Redesigning a minibinder against a MarR family regulator

The target was an EPS-associated transcriptional regulator of the MarR family, from Thermodesulfobacteriota.

Target sequence: MNNTYEKEIRYRLLKLLSHDPHLTQREMSQKMGISLGKINYCLSQLAEKGMVKIGRFKGSKNKIGYIYNLTPGGLEEKARLTLSFLRHKKQEYEEIKKQIEELTKEAEQGGLSIF

Starting minibinder: SEAEELYNSLSPEQKEQLMELFMQMQEQRQRRGREEMESGEAGYLEDEEEEEEEAKNIAQLREIFGDDLTDEELDAIYDMAFVEYVEMLAERRQ

Predicted complex (target, then binder):
């Protein structure tokens, strides 16, 4: 069941791998501050959906020759999530902005100074 | 690479032990991840238990490969096996 939390984790993982595809699962866990289990689960699902291709590469700086590459589908998913989260953040900003304006007006009517 | 050379140097018995341990570790991580994602919790209450399980698994890996490997090298071995596991799953769906 996909929820906002799972989509956030998916987005963060896709973003991380787009910049650093040579990370181990434990390194991903450390960088993202989430459990190894969540990393493993999300990676497995991304691979099953064809959004991440995992393989060995000759000449890898890690000497093990593995890499987690985003496929075209993975890049598309990252872009979709980026736009979705950007939209939600803009909505939150406008709501907070509106709330501040209402509080400011109320404070001015009461003769209060916030600063 | 060092992990590839080490894997290729394993006896058939050691390779079987490694695969069995990997499947155990993979099941633990998958189960825990699924439960945490379904609950919507951050999973921090289970961090201590996860650390204990992982420490036991690392000790078992060291029994197979010896004490010369760093934790980083052991993690890389797991990720290499994970690649094979994921590829196996994709082929089964075909």
């Amino acid at each position: 069941m996909n929820n906002t939390y799972e989509k956030e984790i998916r987005y963060r993982l896709l973003k991380l791998l787009s910049h650093d595809p040579h990370l181990t699962q434990r390194e991903m866990s450390q960088k993202m501050g989430i459990s190894l289990g969540k990393i493993n689960y999300c990676l497995s699902q991304l691979a099953e959906k064809g959004m991440v291709k995992i393989g060995r590469f000759k000449g890898s700086k890690n000497k093990i020759g593995y890499i987690y590459n985003l496929t075209p589908g993975g890049l598309e998913e990252k872009a979709r999530l980026t736009l979705s989260f950007l939209r939600h953040k803009k909505q939150e900003y406008e709501e907070i902005k509106k709330q501040i304006e209402e509080l400011t007006k109320e404070a001015e009517q009461g003769g209060l100074s916030i600063f | 690479s060092e992990a590839e050379e080490l894997y290729n140097s394993l006896s058939p018995e050691q390779k079987e032990q490694l695969m069995e341990l990997f499947m155990q570790m993979q099941e633990q991580r998958q189960r825990r991840g699924r439960e945490e994602m379904e609950s919507g919790e951050a999973g921090y209450l289970e961090d201590e238990e996860e650390e204990e399980e992982e420490a036991k698994n690392i000790a078992q890996l060291r029994e197979i490969f010896g004490d010369d490997l760093t934790d980083e090298e052991l993690d890389a071995i797991y990720d290499m096996a994970f690649v094979e596991y994921v590829e196996m799953l994709a082929e089964r769906r075909q």

All structures and changes in binding described here were computed, and none was checked by experiment.

Round 1. E41->I/F82->H was predicted to bind worse than the starting design, which remained the baseline. Binder loop residue E41 had only grazed target K38, whereas F82, in helix 4, lay against target L43, I54 and Y68. The variant could not be placed reliably. A smaller, more polar ring may suit that hydrophobic patch poorly.

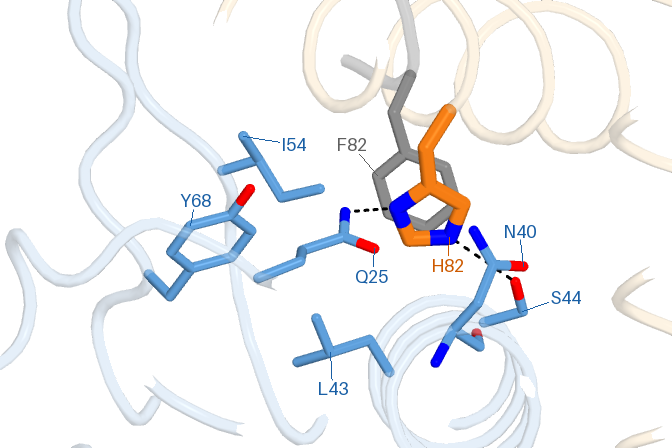
F82->H beside target L43, I54 and Y68, with the old side chain gray, the new one orange and target residues blue. These views use one predicted model apiece and draw its polar contacts as dashes; the text goes by what most predictions agree on, which may be fewer bonds.

Round 2. Q30->D/F82->K was predicted to weaken binding greatly and was dropped. In binder helix 2, Q30 had hydrogen-bonded to target N40 and S44 and leaned on Y41. No trustworthy complex emerged, but aspartate may be too short for that role, and lysine would bring charge into the patch around binder F82.

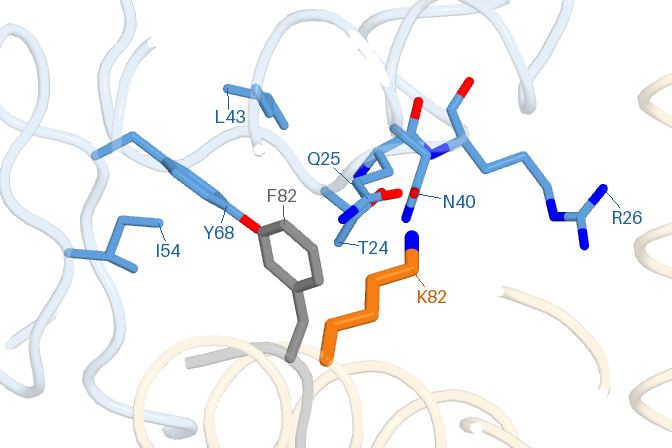
F82->K, overlaid on the earlier pose, near target L43, I54 and Y68.

Round 3. A76->I/D79->Q, both in helix 4, left predicted binding about the same, so the baseline stood. Binder A76 had brushed target T24, and isoleucine found no lasting partner. Glutamine kept D79's hydrogen bond to target Y68 but exchanged contacts with T24 and the Q25 backbone for one with Y66. Charge at position 79 seemed dispensable in this pose.

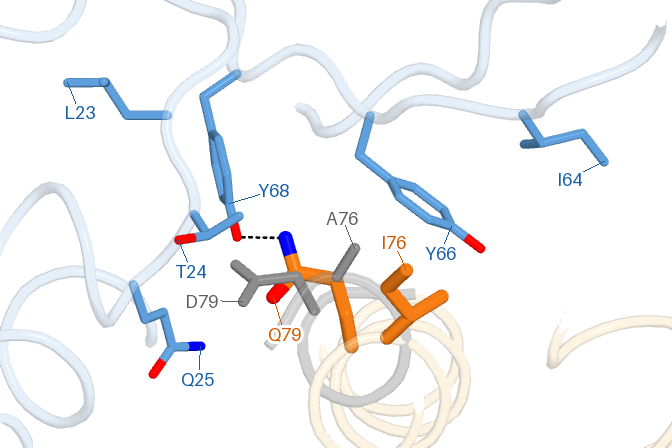
D79->Q and A76->I near target T24, Q25, Y66 and Y68.

Round 4. For G33->A/E54->D, the predicted effect was negative, and neither was kept. G33, in binder helix 2, had skimmed target G37, K38 and Y41, while E54, in helix 3, formed a salt bridge with target R26. With the variant's placement uncertain, crowding by the added methyl and the shorter acid's reduced reach were both possible causes.

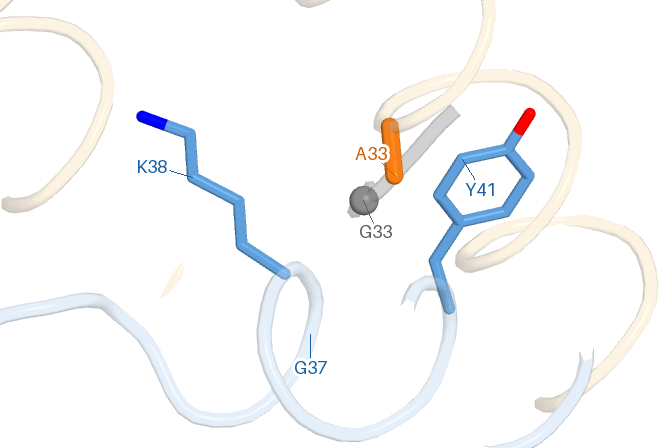
G33->A facing target G37, K38 and Y41.

Round 5. R29->L/A76->Y was predicted to bind worse and was set aside. Leucine in helix 2 removed a positive charge near target R26 and touched L36 and G37 instead of L36 and N40. Tyrosine rested on target I64 and hydrogen-bonded to its backbone. These apparent gains may have been outweighed by lost hydrogen bonds from binder Y78 to target N40 and binder D79 to target Q25.

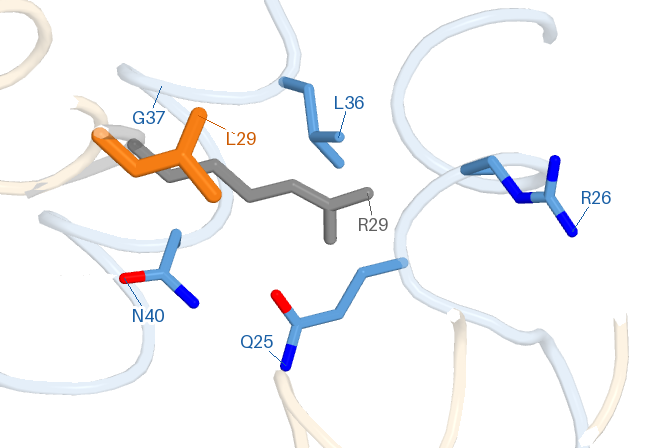
R29->L near target R26, L36, G37 and N40.

Round 6. A3->E/E4->R/Q30->L/E87->D made little predicted difference and was not adopted. In helix 1, previously without steady contacts, E3 grazed target K63 and I64, and R4 approached the similarly charged target R56. In helix 4, D87 lost a faint contact with target I54. Binder L30 gave up glutamine's hydrogen bonds but still met target Y41, suggesting that covering this ring mattered more.

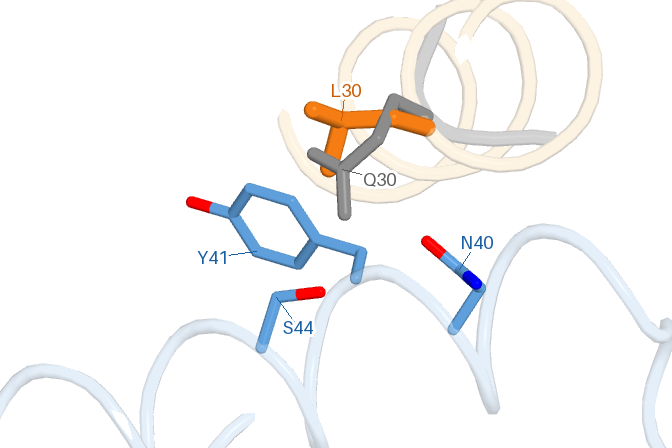
Q30->L beside target N40, Y41 and S44.

Round 7. V83->P/V86->L was predicted to strengthen binding and became the baseline. Both helix 4 valines had touched target I54. In a shifted pose, proline sat against target Y66, while the longer leucine spanned L43, S44 and I54. Binder E84 also gained a hydrogen bond to target Y66, and binder D79 a salt bridge with target R26. Broader hydrophobic coverage probably helped, though neither substitution was tested alone.

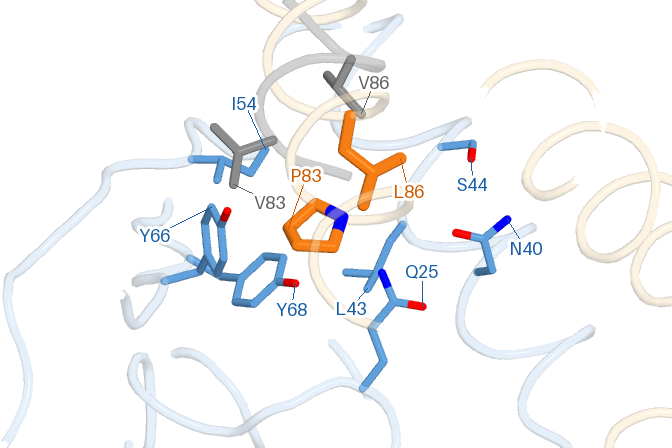
V86->L and V83->P near target L43, S44, I54 and Y66.

Round 8. With E46->A/E73->S, the predicted effect was positive, and both were carried forward. E46, in helix 3, had only brushed target S35, and neither A46 nor either residue at position 73 in helix 4 made steady contact. The pose moved again: binder E50 hydrogen-bonded to the backbone of target L36 and G37, while binder E54 left target R26 for L36. Any benefit was presumably indirect.

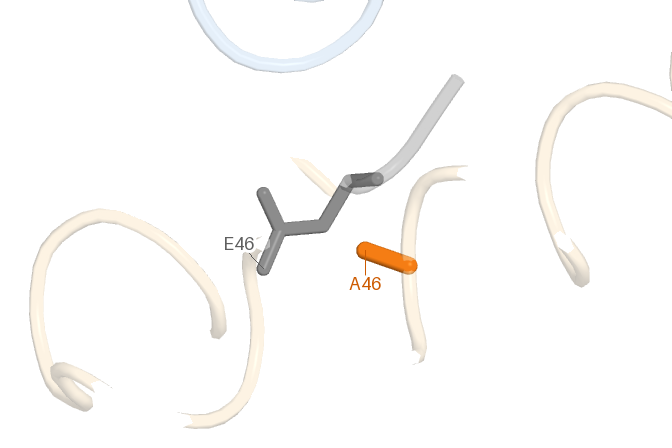
E46->A, with the old binder overlaid on the new pose and no target residue near enough to draw.

Round 9. Q26->I/G33->Q/D79->E/L86->M was predicted to bind much worse, leaving the baseline unchanged. In helix 2, binder Q26 had hydrogen-bonded to target N40 and S44, which isoleucine's side chain cannot do. Binder D79 had paired with target R26, and binder L86 had covered target A47 and I54. No dependable pose was found, so the cause stayed unclear, although enlarging binder G33 had now twice accompanied a predicted loss.

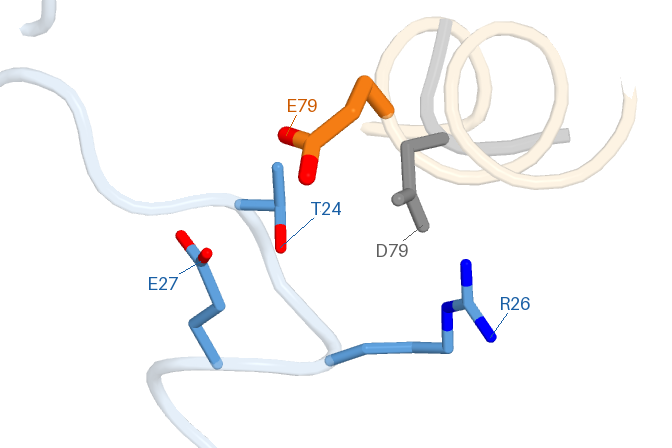
D79->E, overlaid on the earlier pose, near target T24, R26 and E27.

Round 10. M37->F/E38->D/D75->E/E87->F had a roughly neutral predicted effect and was not retained. In helix 2, F37 kept methionine's contacts with target Y5, E6, I9, K38 and Y41 and added C42, so this site apparently had room for a ring. Binder position 38 stayed out of contact. In helix 4, E75 lost aspartate's hold on target R26, and F87 traded a salt bridge with target R56 for packing along I54, G55 and R56. Gains and losses may have cancelled.

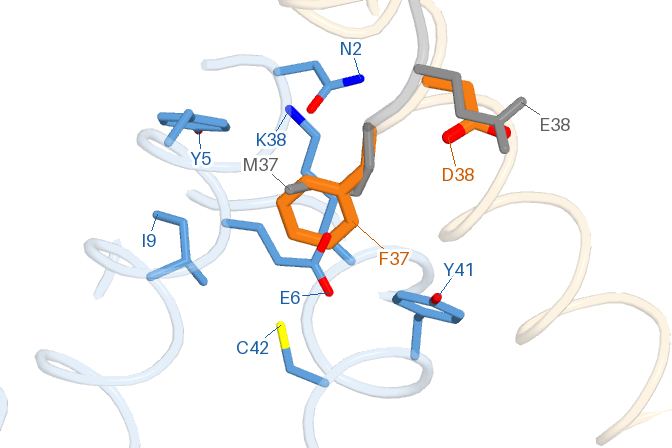
M37->F and E38->D near target Y5, I9, K38, Y41 and C42.

Round 11. D75->L/E87->L was predicted to bind about as well as the baseline, which stayed in place. Both salt bridges disappeared: binder L75 only grazed target R26, while binder L87 lay across target I54, G55, R56 and Y66. Nonpolar contact seemed a fair substitute, perhaps helped by binder E54 pairing with target R26 again.

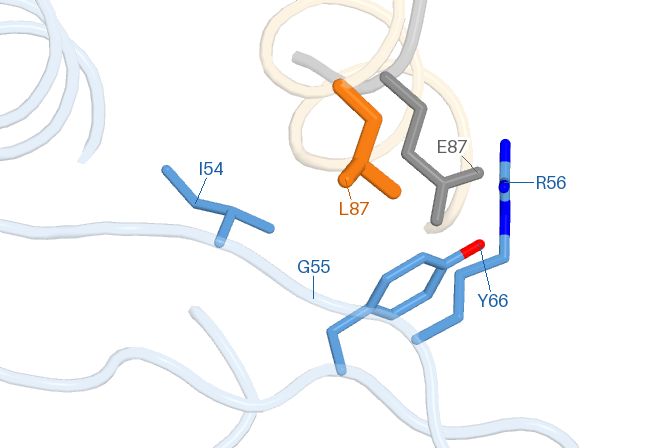
E87->L against target I54, G55, R56 and Y66.

Round 12. Q30->D/M37->L/F82->E/E84->M was predicted to weaken binding sharply and was discarded. Binder Q30 and M37 had both touched target Y41, binder F82 had nestled among target Q25, L43, S44 and Y68, and binder E84 had bonded to target R56 and Y66. The variant's pose was unreliable. As in round 2, aspartate at 30 and a charge at 82 were plausible culprits, so leucine at 37 could not be judged.

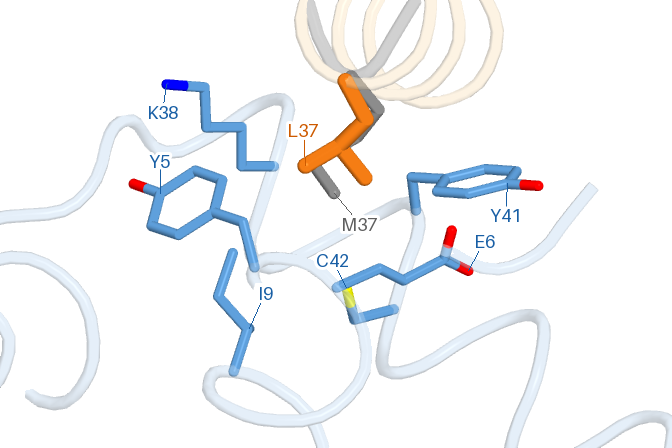
M37->L among target Y5, E6, I9, K38 and Y41.

Round 13. For L18->A/E87->L, the predicted effect was strongly negative, and the baseline held. Binder L87 touched target I54, R56 and Y66, much as in round 11, so suspicion fell on position 18 in helix 2, where neither residue made steady target contact. The leucine may have supported the binder's fold, since binder E50 lost its grip on target L36 and G37.

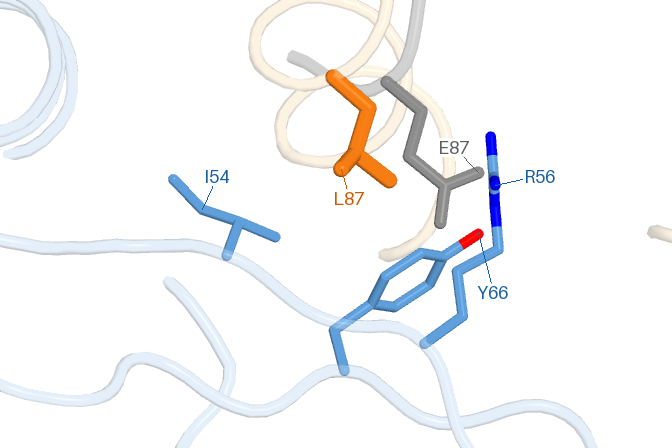
E87->L beside target I54, R56 and Y66.

Round 14. Q30->A/D75->L was predicted to bind far worse and was rejected. Binder L75 still touched target R26 and had been tolerated in round 11. Alanine at 30, however, scarcely reached target N40 and Y41 and lost the hydrogen bond to S44, while binder E50 again lost its bonds to the target backbone. Since leucine at 30 had been tolerated, missing bulk was the likelier explanation.

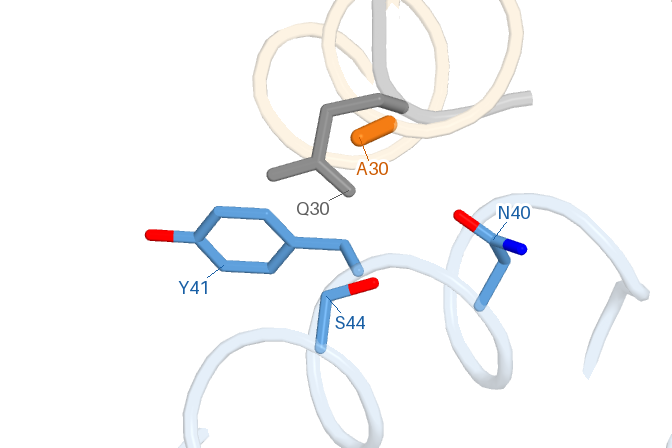
Q30->A facing target N40, Y41 and S44.

Round 15. E54->F/F82->A had a large negative predicted effect and went no further. Binder E54 had rested on target L36, and alanine at 82 removed the ring that met target L43 and Y68. No convincing complex was obtained. Every replacement of F82 had fared poorly, suggesting a need for hydrophobic bulk, though each came with other substitutions.

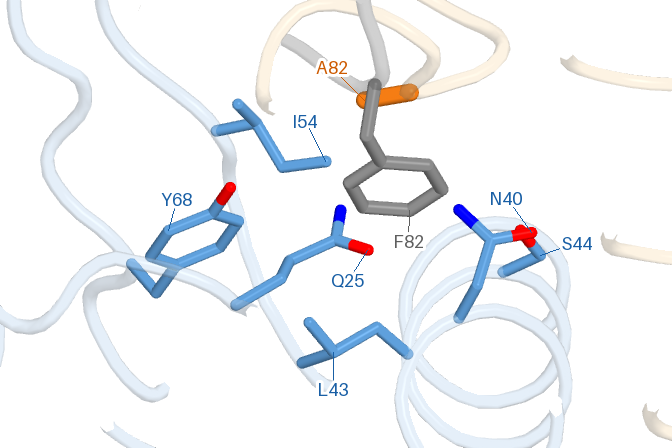
F82->A near target Q25, L43, S44 and Y68.

Round 16. L45->E/D75->L/A81->F/E87->L was predicted to bind better and became the baseline. Binder L75 lay against target R26, and binder L87 against target I54, R56 and Y66. Those two substitutions had been neutral in round 11, so the difference came with E45 in helix 3 and F81 in helix 4. Neither made steady target contact, and they may have acted through the binder's shape. Binder S1 and E2 newly reached target I64 and N62, respectively, while binder Q26 lost its hydrogen bonds.

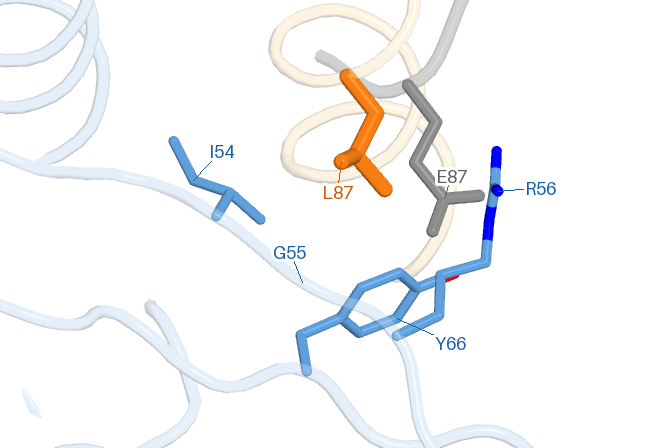
E87->L alongside target I54, G55, R56 and Y66.

Round 17. E50->D/L87->E was predicted to weaken binding greatly, so the baseline was kept. In helix 3, the shorter D50 still hydrogen-bonded to the backbone of target L36 but no longer to G37. Binder E87 regained its salt bridge with target R56 but left Y66, and binder S1 and E2 lost their new contacts. Shorter reach and reduced nonpolar coverage may both have contributed.

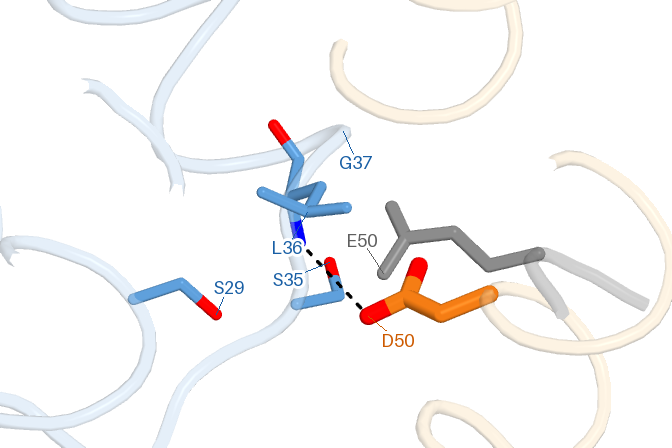
E50->D near target S35, L36 and G37.

The best design came from round 16 and carried L45->E/E46->A/E73->S/D75->L/A81->F/V83->P/V86->L/E87->L. It was predicted to bind far better than the start, with a confidently modelled interface.

Final minibinder: SEAEELYNSLSPEQKEQLMELFMQMQEQRQRRGREEMESGEAGYEADEEEEEEEAKNIAQLREIFGDDLTDESLLAIYDMFFPEYLLMLAERRQ

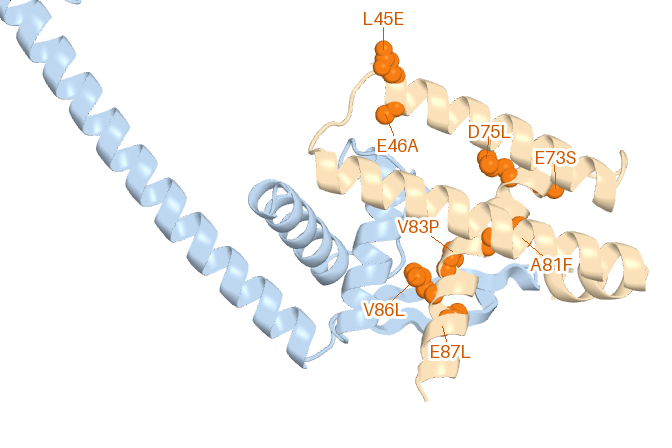
The final complex, with the target pale blue, the binder pale orange and side chains that differ from the start as orange spheres.

Overall, the predictions favored nonpolar side chains along binder helix 4: proline at 83 and leucines at 86 and 87, together covering target I54, R56 and Y66. They also favored keeping phenylalanine at 82, which finally rested on target N40. Around target Y41, they preferred glutamine or leucine at binder position 30, methionine or phenylalanine at 37, and glycine at 33. Binder E50 supplied hydrogen bonds to the backbone of target L36 and G37, binder E54 and D79 paired with target R26, and binder E84 with target R56. Acids at 75 and 87 were dispensable.

The predictions argued against small or charged residues at binder position 82, short ones at 30 and 50, added bulk at 33, and trimming L18. Because every round combined substitutions, these preferences remain inferences.